Student: The target is a bacterial DUF1643 domain-containing protein: MNDLFPQEPLAILSEDRVYRYFLSRQWGISGKKIAFIGLNPSTADAENDDPTIRRCIAFAKAFGGTSLSMVNLFAHRATNPSELLIAKDPVGPDNDYWLEKTILSSDLVIAAWGNHGSLLDRNKLIENKYSNYLYALAITKQGMPGHPLYLRSEVTPVRYYSQNTTTQYSQKE

The starting design is a 70-residue minibinder: MKEDEFFDMLFEMFMDFLKANGGDEEKAEDFADFLVDKGPESEFGDFTKKDLDEFADTLEKMWKEFIAKQ

Computed backbone of the complex, before any changes:
């Protein structure tokens, strides 16, 4: 398939649609591949965007991107995050694969999972493994990467490694 | 309106609301998290004034719930 045809939006959901492991949008071919790592998917799918996805696309365009990839700490779809607390497996069996594939193939990886990223210590597992890849648009008082929806358009990515910096210093002491 | 203009207006509405209701910068972060976690899903439609009016209603509703849990 050549670049003369529009690319279809991609979303990878589990067969029962309980999990969304990956979502992508593309509006060009020669720019950066921008990835965001959120907390968990809401209502967006292959054909429908939710407010968070629309905001991430706007930021990706501002950062010189021509595509957006969206992955999450937890793949379990929920409009109410309390469902993650009662889910048997909120991460999802294929989520680590999609996280790694997306992180390693993107030009800019923005963590954006908010303070609830500490659920099940999920943020620490991802931070420990991918510390050198992660940026954030905002860093919360708790040291978490901020959610993108309610940020000004002028914010720019900064390196995100406060949790890993603590671990790194402990090793050197 | 343009997407970046719409989202900047959302941000300004959010901050103006907090100021008018006694919120500070420390509460802004917690309230934003609360909106993401507990707020109703909205697609913002076509970036219109109606979408902004619906957001204003959402702020009022969610702030009452947020404060009740403090």
């Amino acid at each position: 398939m050549n670049d003369l045809f529009p690319q279809e939006p991609l979303a990878i959901l589990s067969e029962d649609r309980v999990y969304r492991y990956f979502l992508s949008r593309q509006w060009g071919i020669s720019g950066k591949k921008i990835a965001f790592i959120g907390l968990n998917p809401s209502t967006a799918d292959a054909e429908n965007d939710d407010p968070t996805i629309r905001r991430c696309i706007a930021f990706a365009k501002a950062f010189g991107g021509t595509s957006l990839s969206m992955v999450n700490l937890f793949a379990h779809r929920a409009t109410n995050p309390s469902e993650l607390l009662i889910a048997k497996d909120p991460v999802g069996p294929d989520n680590d694969y999609w996280l790694e594939k997306t992180i390693l193939s993107s030009d800019l990886v923005i963590a954006a999972w908010g303070n609830h990223g500490s659920l099940l210590d999920r943020n620490k597992l991802i931070e420990n493994k991918y510390s050198n890849y992660l940026y954030a648009l905002a860093i919360t008082k708790q040291g978490m990467p901020g959610h993108p929806l309610y940020l000004r358009s002028e914010v720019t990515p900064v390196r995100y490694y406060s949790q890993n910096t603590t671990t790194q210093y402990s090793q050197k002491e | 309106m343009k997407e970046d203009e719409f989202f900047d207006m959302l941000f300004e509405m959010f901050m103006d609301f907090l100021k008018a209701n006694g919120g500070d910068e420390e509460k802004a972060e917690d309230f934003a998290d609360f909106l993401v976690d507990k707020g109703p899903e909205s697609e913002f439609g076509d970036f219109t004034k109606k979408d902004l009016d619906e957001f204003a209603d959402t702020l009022e509703k969610m702030w009452k719930e947020f404060i009740a849990k403090q």

How does it sit on the target?

Tutor: Every structure and binding outcome here is computed, not measured. On binder helix 1, F7 rests against target R54 and R55, and F11 against target L151 and R152. Binder D4 and D8 hydrogen-bond to target S153, and binder E12 forms a salt bridge with target R152.

On helix 2, E29 meets target T140 and K141, while binder L35 and V36 join F55 of helix 3 around target Y150. The binder loop holding E41, F44 and F47 runs past target D50, P51 and R54. This design is our first baseline, and a candidate replaces the baseline only by improving on it.

Student: What's the binding verdict on E12->P, E29->D and F55->Y?

Tutor: Unfavorable: predicted binding is far weaker. No reliable pose emerges to compare with the old contacts at target R152, K141 and Y150. Proline removes the charge that pairs with target R152 and may disrupt helix 1, but the three edits can't be judged separately.

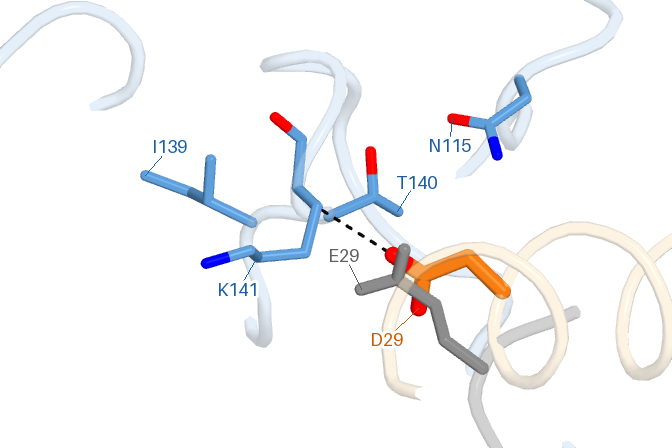
E29->D is shown near target T140 and K141, with the old side chain gray, the new one orange and target residues blue. Only one of the repeated predictions is pictured each time, with dashes for its possible hydrogen bonds; the description keeps to bonds found in a majority of the models.

Student: True or false: A32->K would boost affinity.

Tutor: False; predicted affinity drops sharply. Binder A32, on helix 2, only grazes target Y150, and with lysine the binder has no convincing placement. A long, charged side chain probably fits poorly beside that ring.

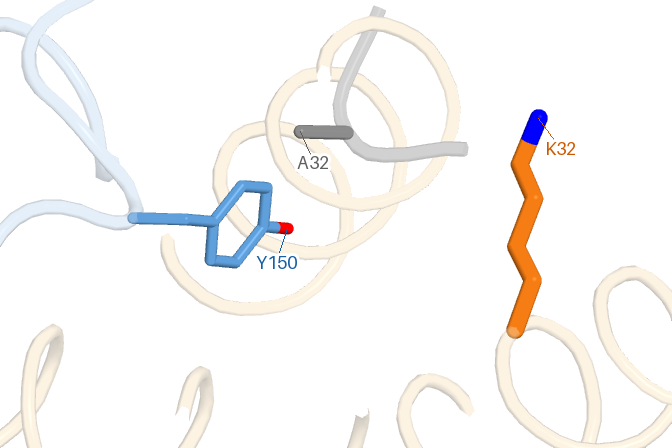
A32->K is laid onto the baseline pose beside target Y150.

Student: Where does F44->M stand relative to the baseline?

Tutor: About level in predicted binding, so F44 stays. Either side chain reaches from the loop to target P51, suggesting that a flexible hydrophobic group can stand in for the ring. Added contacts, binder F7 with target L149 and binder E41 with target P51, bring no clear benefit.

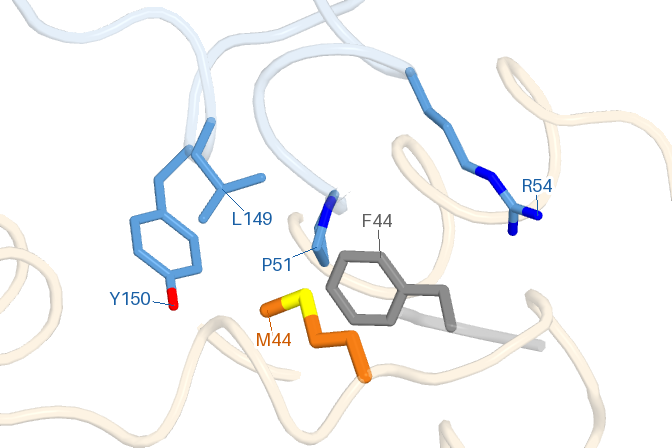
F44->M is shown with target P51, R54, L149 and Y150.

Student: Are F7->Q, E29->V and G45->E together an improvement?

Tutor: No, a predicted step backward, with no dependable pose. In the baseline, binder F7 lies against target R54 and R55, binder E29 hydrogen-bonds to the backbone of target K141, and the backbone of binder G45 bonds to target R54. Losing the ring, the carboxylate or glycine's flexibility could each matter.

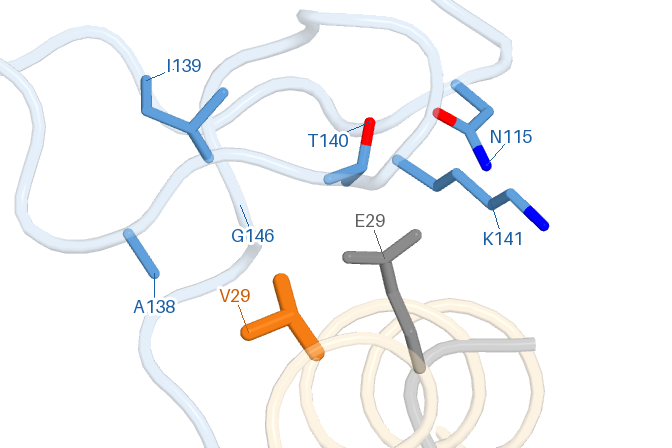
E29->V appears near target I139, T140 and K141.

Student: What's the verdict on V36->L, E41->Y and E43->K?

Tutor: Unfavorable: weaker modelled binding. Binder V36 fits against target H147 and Y150, and binder E41 hydrogen-bonds to target S42, so bulkier replacements may crowd those sites. The new lysine could also repel target R54. The candidate's placement is too uncertain to tell.

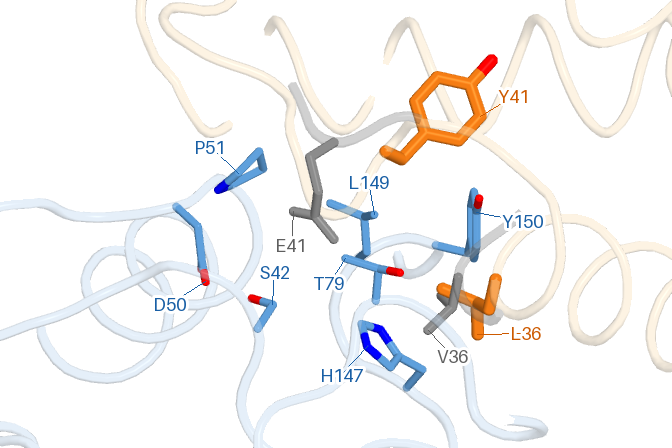
V36->L and E41->Y are shown with target S42, D50, H147 and Y150.

Student: True or false: F7->W, E12->F and S42->L would raise affinity.

Tutor: False; computed affinity falls a long way, and no trustworthy pose remains. Binder position 12 can no longer form its salt bridge with target R152, and tryptophan may be too large beside target R54 and R55. Binder S42 only brushes target P51, so its part is unclear.

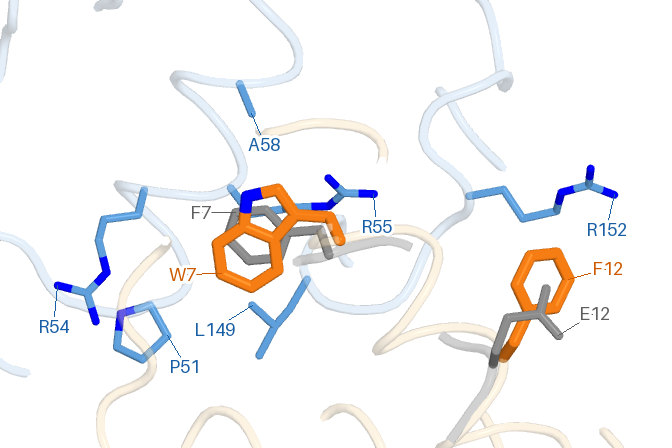
F7->W and E12->F appear with target R54, R55 and R152.

Student: Where does E43->L stand against the baseline?

Tutor: Ahead in predicted binding, so it becomes the baseline. Binder E43 bonds to target R54 through its backbone, whereas leucine leans on target Y150 and the pose shifts. Binder E3 gains a salt bridge with target R54, while binder D33 and D37 lose contacts with target N115 and P81, respectively. Nonpolar contact with the tyrosine plausibly helps, though so might the repositioning.

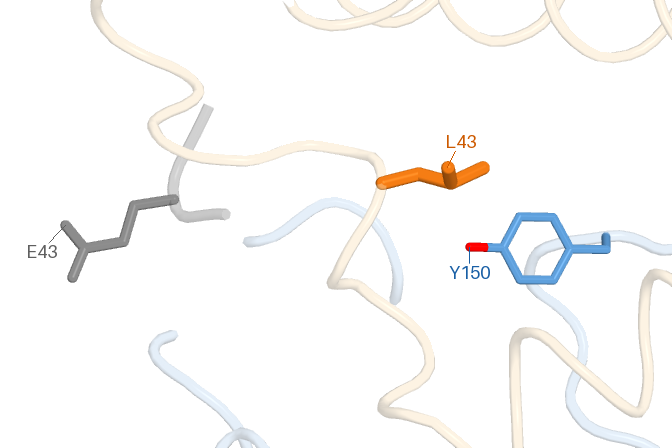
E43->L is shown by target Y150, with the old binder laid onto the new pose.

Student: Do E3->T, F11->Y and F47->Y improve on that baseline?

Tutor: No, a large predicted step backward. Threonine gives up the new salt bridge, and hydroxyls are added to rings that touch target Y150 and R54. Without a credible pose, the contacts can't say which change matters.

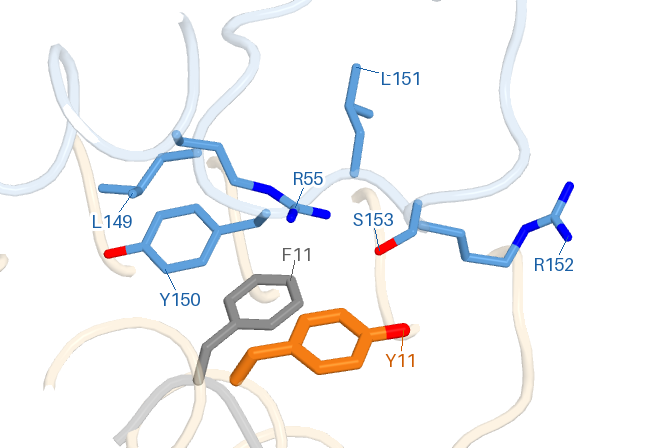
F11->Y is laid onto the baseline pose near target Y150, L151 and R152.

Student: What's the verdict on F7->Y, D30->L and E41->R?

Tutor: Unfavorable: much weaker binding is expected, and the placement is unresolved. Leucine cannot keep binder D30's salt bridge with target K141. Arginine might seem suited to target D50, but it replaces a glutamate that hydrogen-bonds to target S42 and T52. Tyrosine may also disturb binder F7's fit against target P51, R54 and L149.

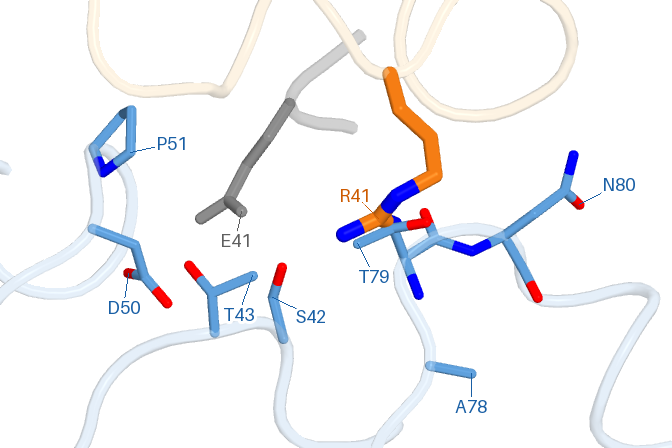
E41->R is laid onto the baseline pose near target S42, D50 and P51.

Student: True or false: E3->T, F11->Y and L18->V would strengthen binding.

Tutor: False; predicted affinity goes down. Binder Y11 extends the old contact with target Y150 to L151 and R152, but binder T3 only skims target A58 instead of pairing with target R54. Binder position 18 has no lasting target contact either way, so any effect of valine may come through the binder's own fold.

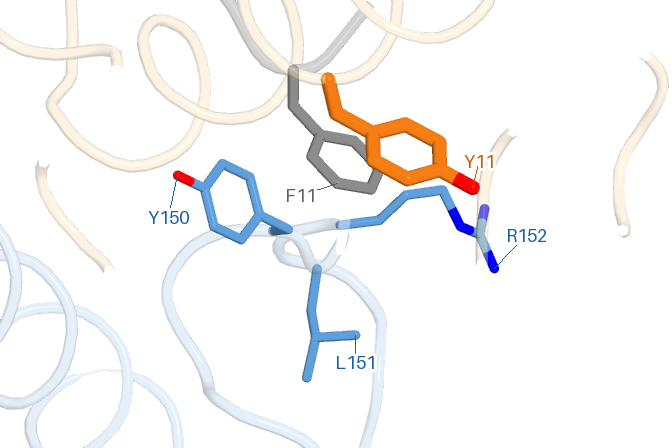
F11->Y appears with target Y150, L151 and R152, with the old binder laid onto the new pose.

Student: Where do D33->E, G39->P and L43->I leave us?

Tutor: Behind the baseline, by prediction. The longer binder E33 reaches the backbone of target N115, binder P39 grazes target P51, and binder position 43 moves from target Y150 to P51 and L149. Meanwhile, target R54 loses its contacts with binder E3 and F7, which may outweigh the new hydrogen bond.

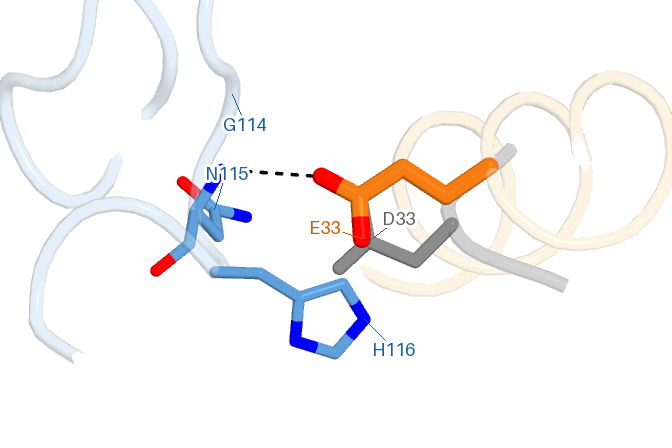
D33->E appears with target G114, N115 and H116, with the old binder laid onto the new pose.

Student: Is the candidate with F7->L, E41->Q and F44->Y an improvement?

Tutor: No, it is predicted to be far worse and has no settled pose. All three original residues touch target P51, and both phenylalanines also touch target L149. Shrinking one and making the other more polar may spoil the cover over that hydrophobic patch.

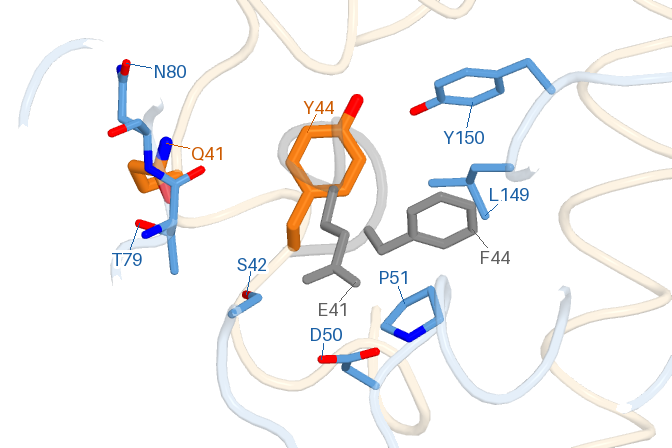
E41->Q and F44->Y are laid onto the baseline pose near target D50, P51 and L149.

Student: What's the verdict on E3->T, P40->A and F47->Y?

Tutor: Favorable: stronger predicted binding, and all three carry forward. The pose shifts, and binder Y47 touches target P51 as well as R54. Binder T3 gives up the salt bridge, and binder A40 keeps little of proline's contact with target H147 and Y150.

In exchange, binder L10 reaches target Y150, binder E29 pairs with target K141, and binder E41 leaves the like-charged target D50 and meets target L149. Removing proline may let the loop settle better, but no edit is isolated.

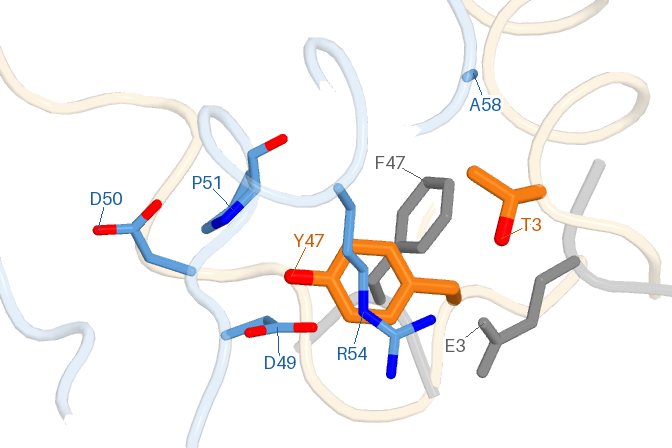
F47->Y and E3->T appear with target P51, R54 and A58, with the old binder laid onto the new pose.

Student: True or false: F11->Y, D37->A and L43->E would boost affinity.

Tutor: True, predicted affinity goes up, making this the baseline. Binder Y11 adds target Y150 to its contacts with target L151 and R152. Binder A37 trades a hydrogen bond to target H116 for nonpolar contact with target P81. Binder L43 has no lasting target contact by now, so restoring glutamate probably costs little. Elsewhere, binder F14 reaches target Y150 and binder D4 pairs with target R55, though the salt bridges to target K141 disappear.

This design contains E3->T, F11->Y and F47->Y, the trio that fares so poorly on an earlier baseline. Their value appears to depend on the surrounding residues.

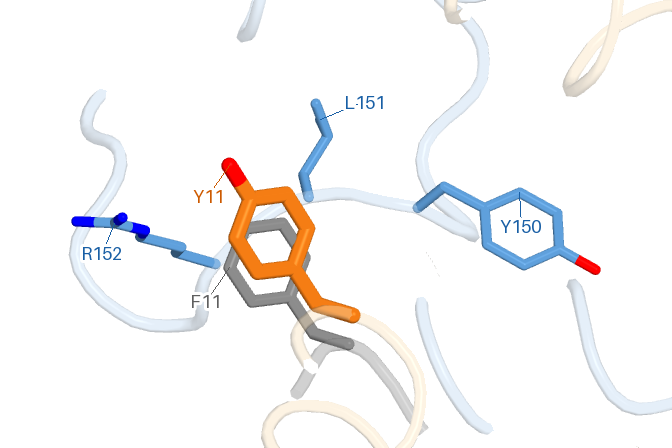
F11->Y is shown beside target Y150, L151 and R152.

Student: Where does D33->K stand relative to this baseline?

Tutor: Far behind in predicted binding, with no reliable placement. Binder D33 makes only glancing contact with target G114 and N115, which doesn't explain so large a loss. Lysine's length or reversed charge may be unwelcome on a helix that faces target K141.

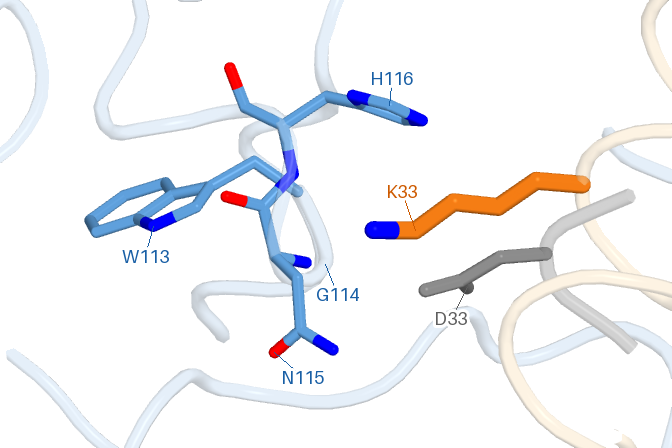
D33->K is shown with target W113, G114, N115 and H116.

Student: Would E29->D, E41->A and Y47->H be an improvement?

Tutor: No, a large step backward in the prediction. Binder D29 keeps glutamate's contacts. Binder A41 retains target L149 but loses target P51 and Y150, including a hydrogen bond to the tyrosine. Binder H47 hydrogen-bonds to target R54 instead of lying across P51 and R54. Thinner packing by the loop is a plausible cause.

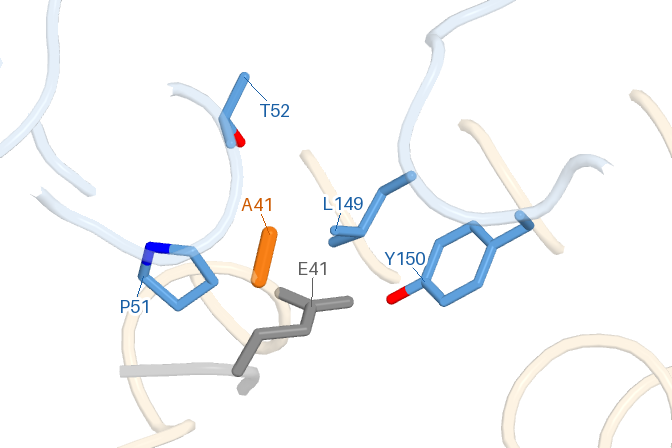
E41->A appears with target P51, T52, L149 and Y150.

Student: What's the verdict on E29->D, K38->S and F44->K?

Tutor: Unfavorable: far weaker computed binding. Binder D29 again holds target T140 and K141, and binder position 38 only brushes target T79 either way. Binder K44 loses most of phenylalanine's contact with target P51. Since methionine is tolerated there in the starting design, lost hydrophobic character is a reasonable suspect, though the other edits aren't cleared.

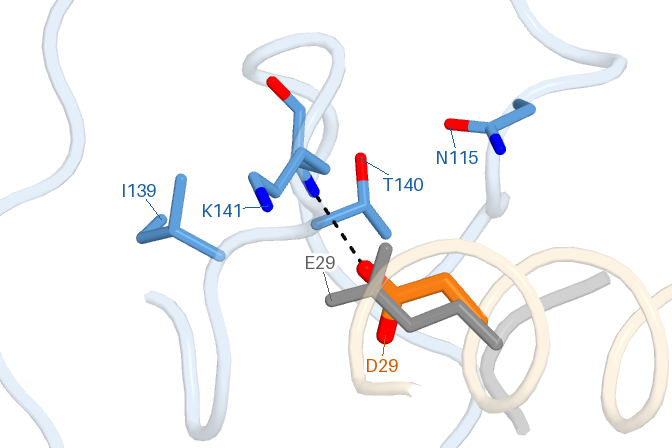
E29->D is drawn with target N115, I139, T140 and K141.

Student: Which design is best overall?

Tutor: The one carrying E3->T, F11->Y, D37->A, P40->A and F47->Y, with position 43 back to glutamate. It is predicted to bind far better than the start, with a confidently modelled interface: MKTDEFFDMLYEMFMDFLKANGGDEEKAEDFADFLVAKGAESEFGDYTKKDLDEFADTLEKMWKEFIAKQ

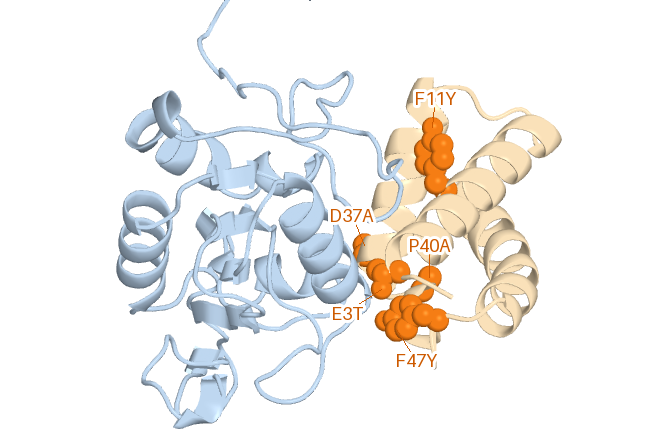
The final complex shows the target in pale blue and the binder in pale orange, with side chains that differ from the start as orange spheres.

Student: So what does this target want from a binder?

Tutor: The predictions favor surrounding target Y150 with nonpolar and aromatic side chains, here binder L10, Y11, F14 and L35, plus a small A32. They also favor covering target P51, R54 and L149, using binder F7, a hydrophobic residue at 44 and tyrosine at 47. Binder E41 links the two patches and hydrogen-bonds to target Y150.

Around them, acidic groups supply polar contacts: binder D4 with target R55, binder D8 with target S153, and binder E29 with the backbone of target K141. Compact binder V36 and A37 meet target H147 and P81.

The clearest thing to avoid is lysine at binder 32 or 33, each damaging alone. Every candidate replacing binder F7, E29 or E41 also falls behind, as does the one with lysine at 44, although always alongside other edits. The predictions therefore favor keeping those three residues and leaving position 44 hydrophobic.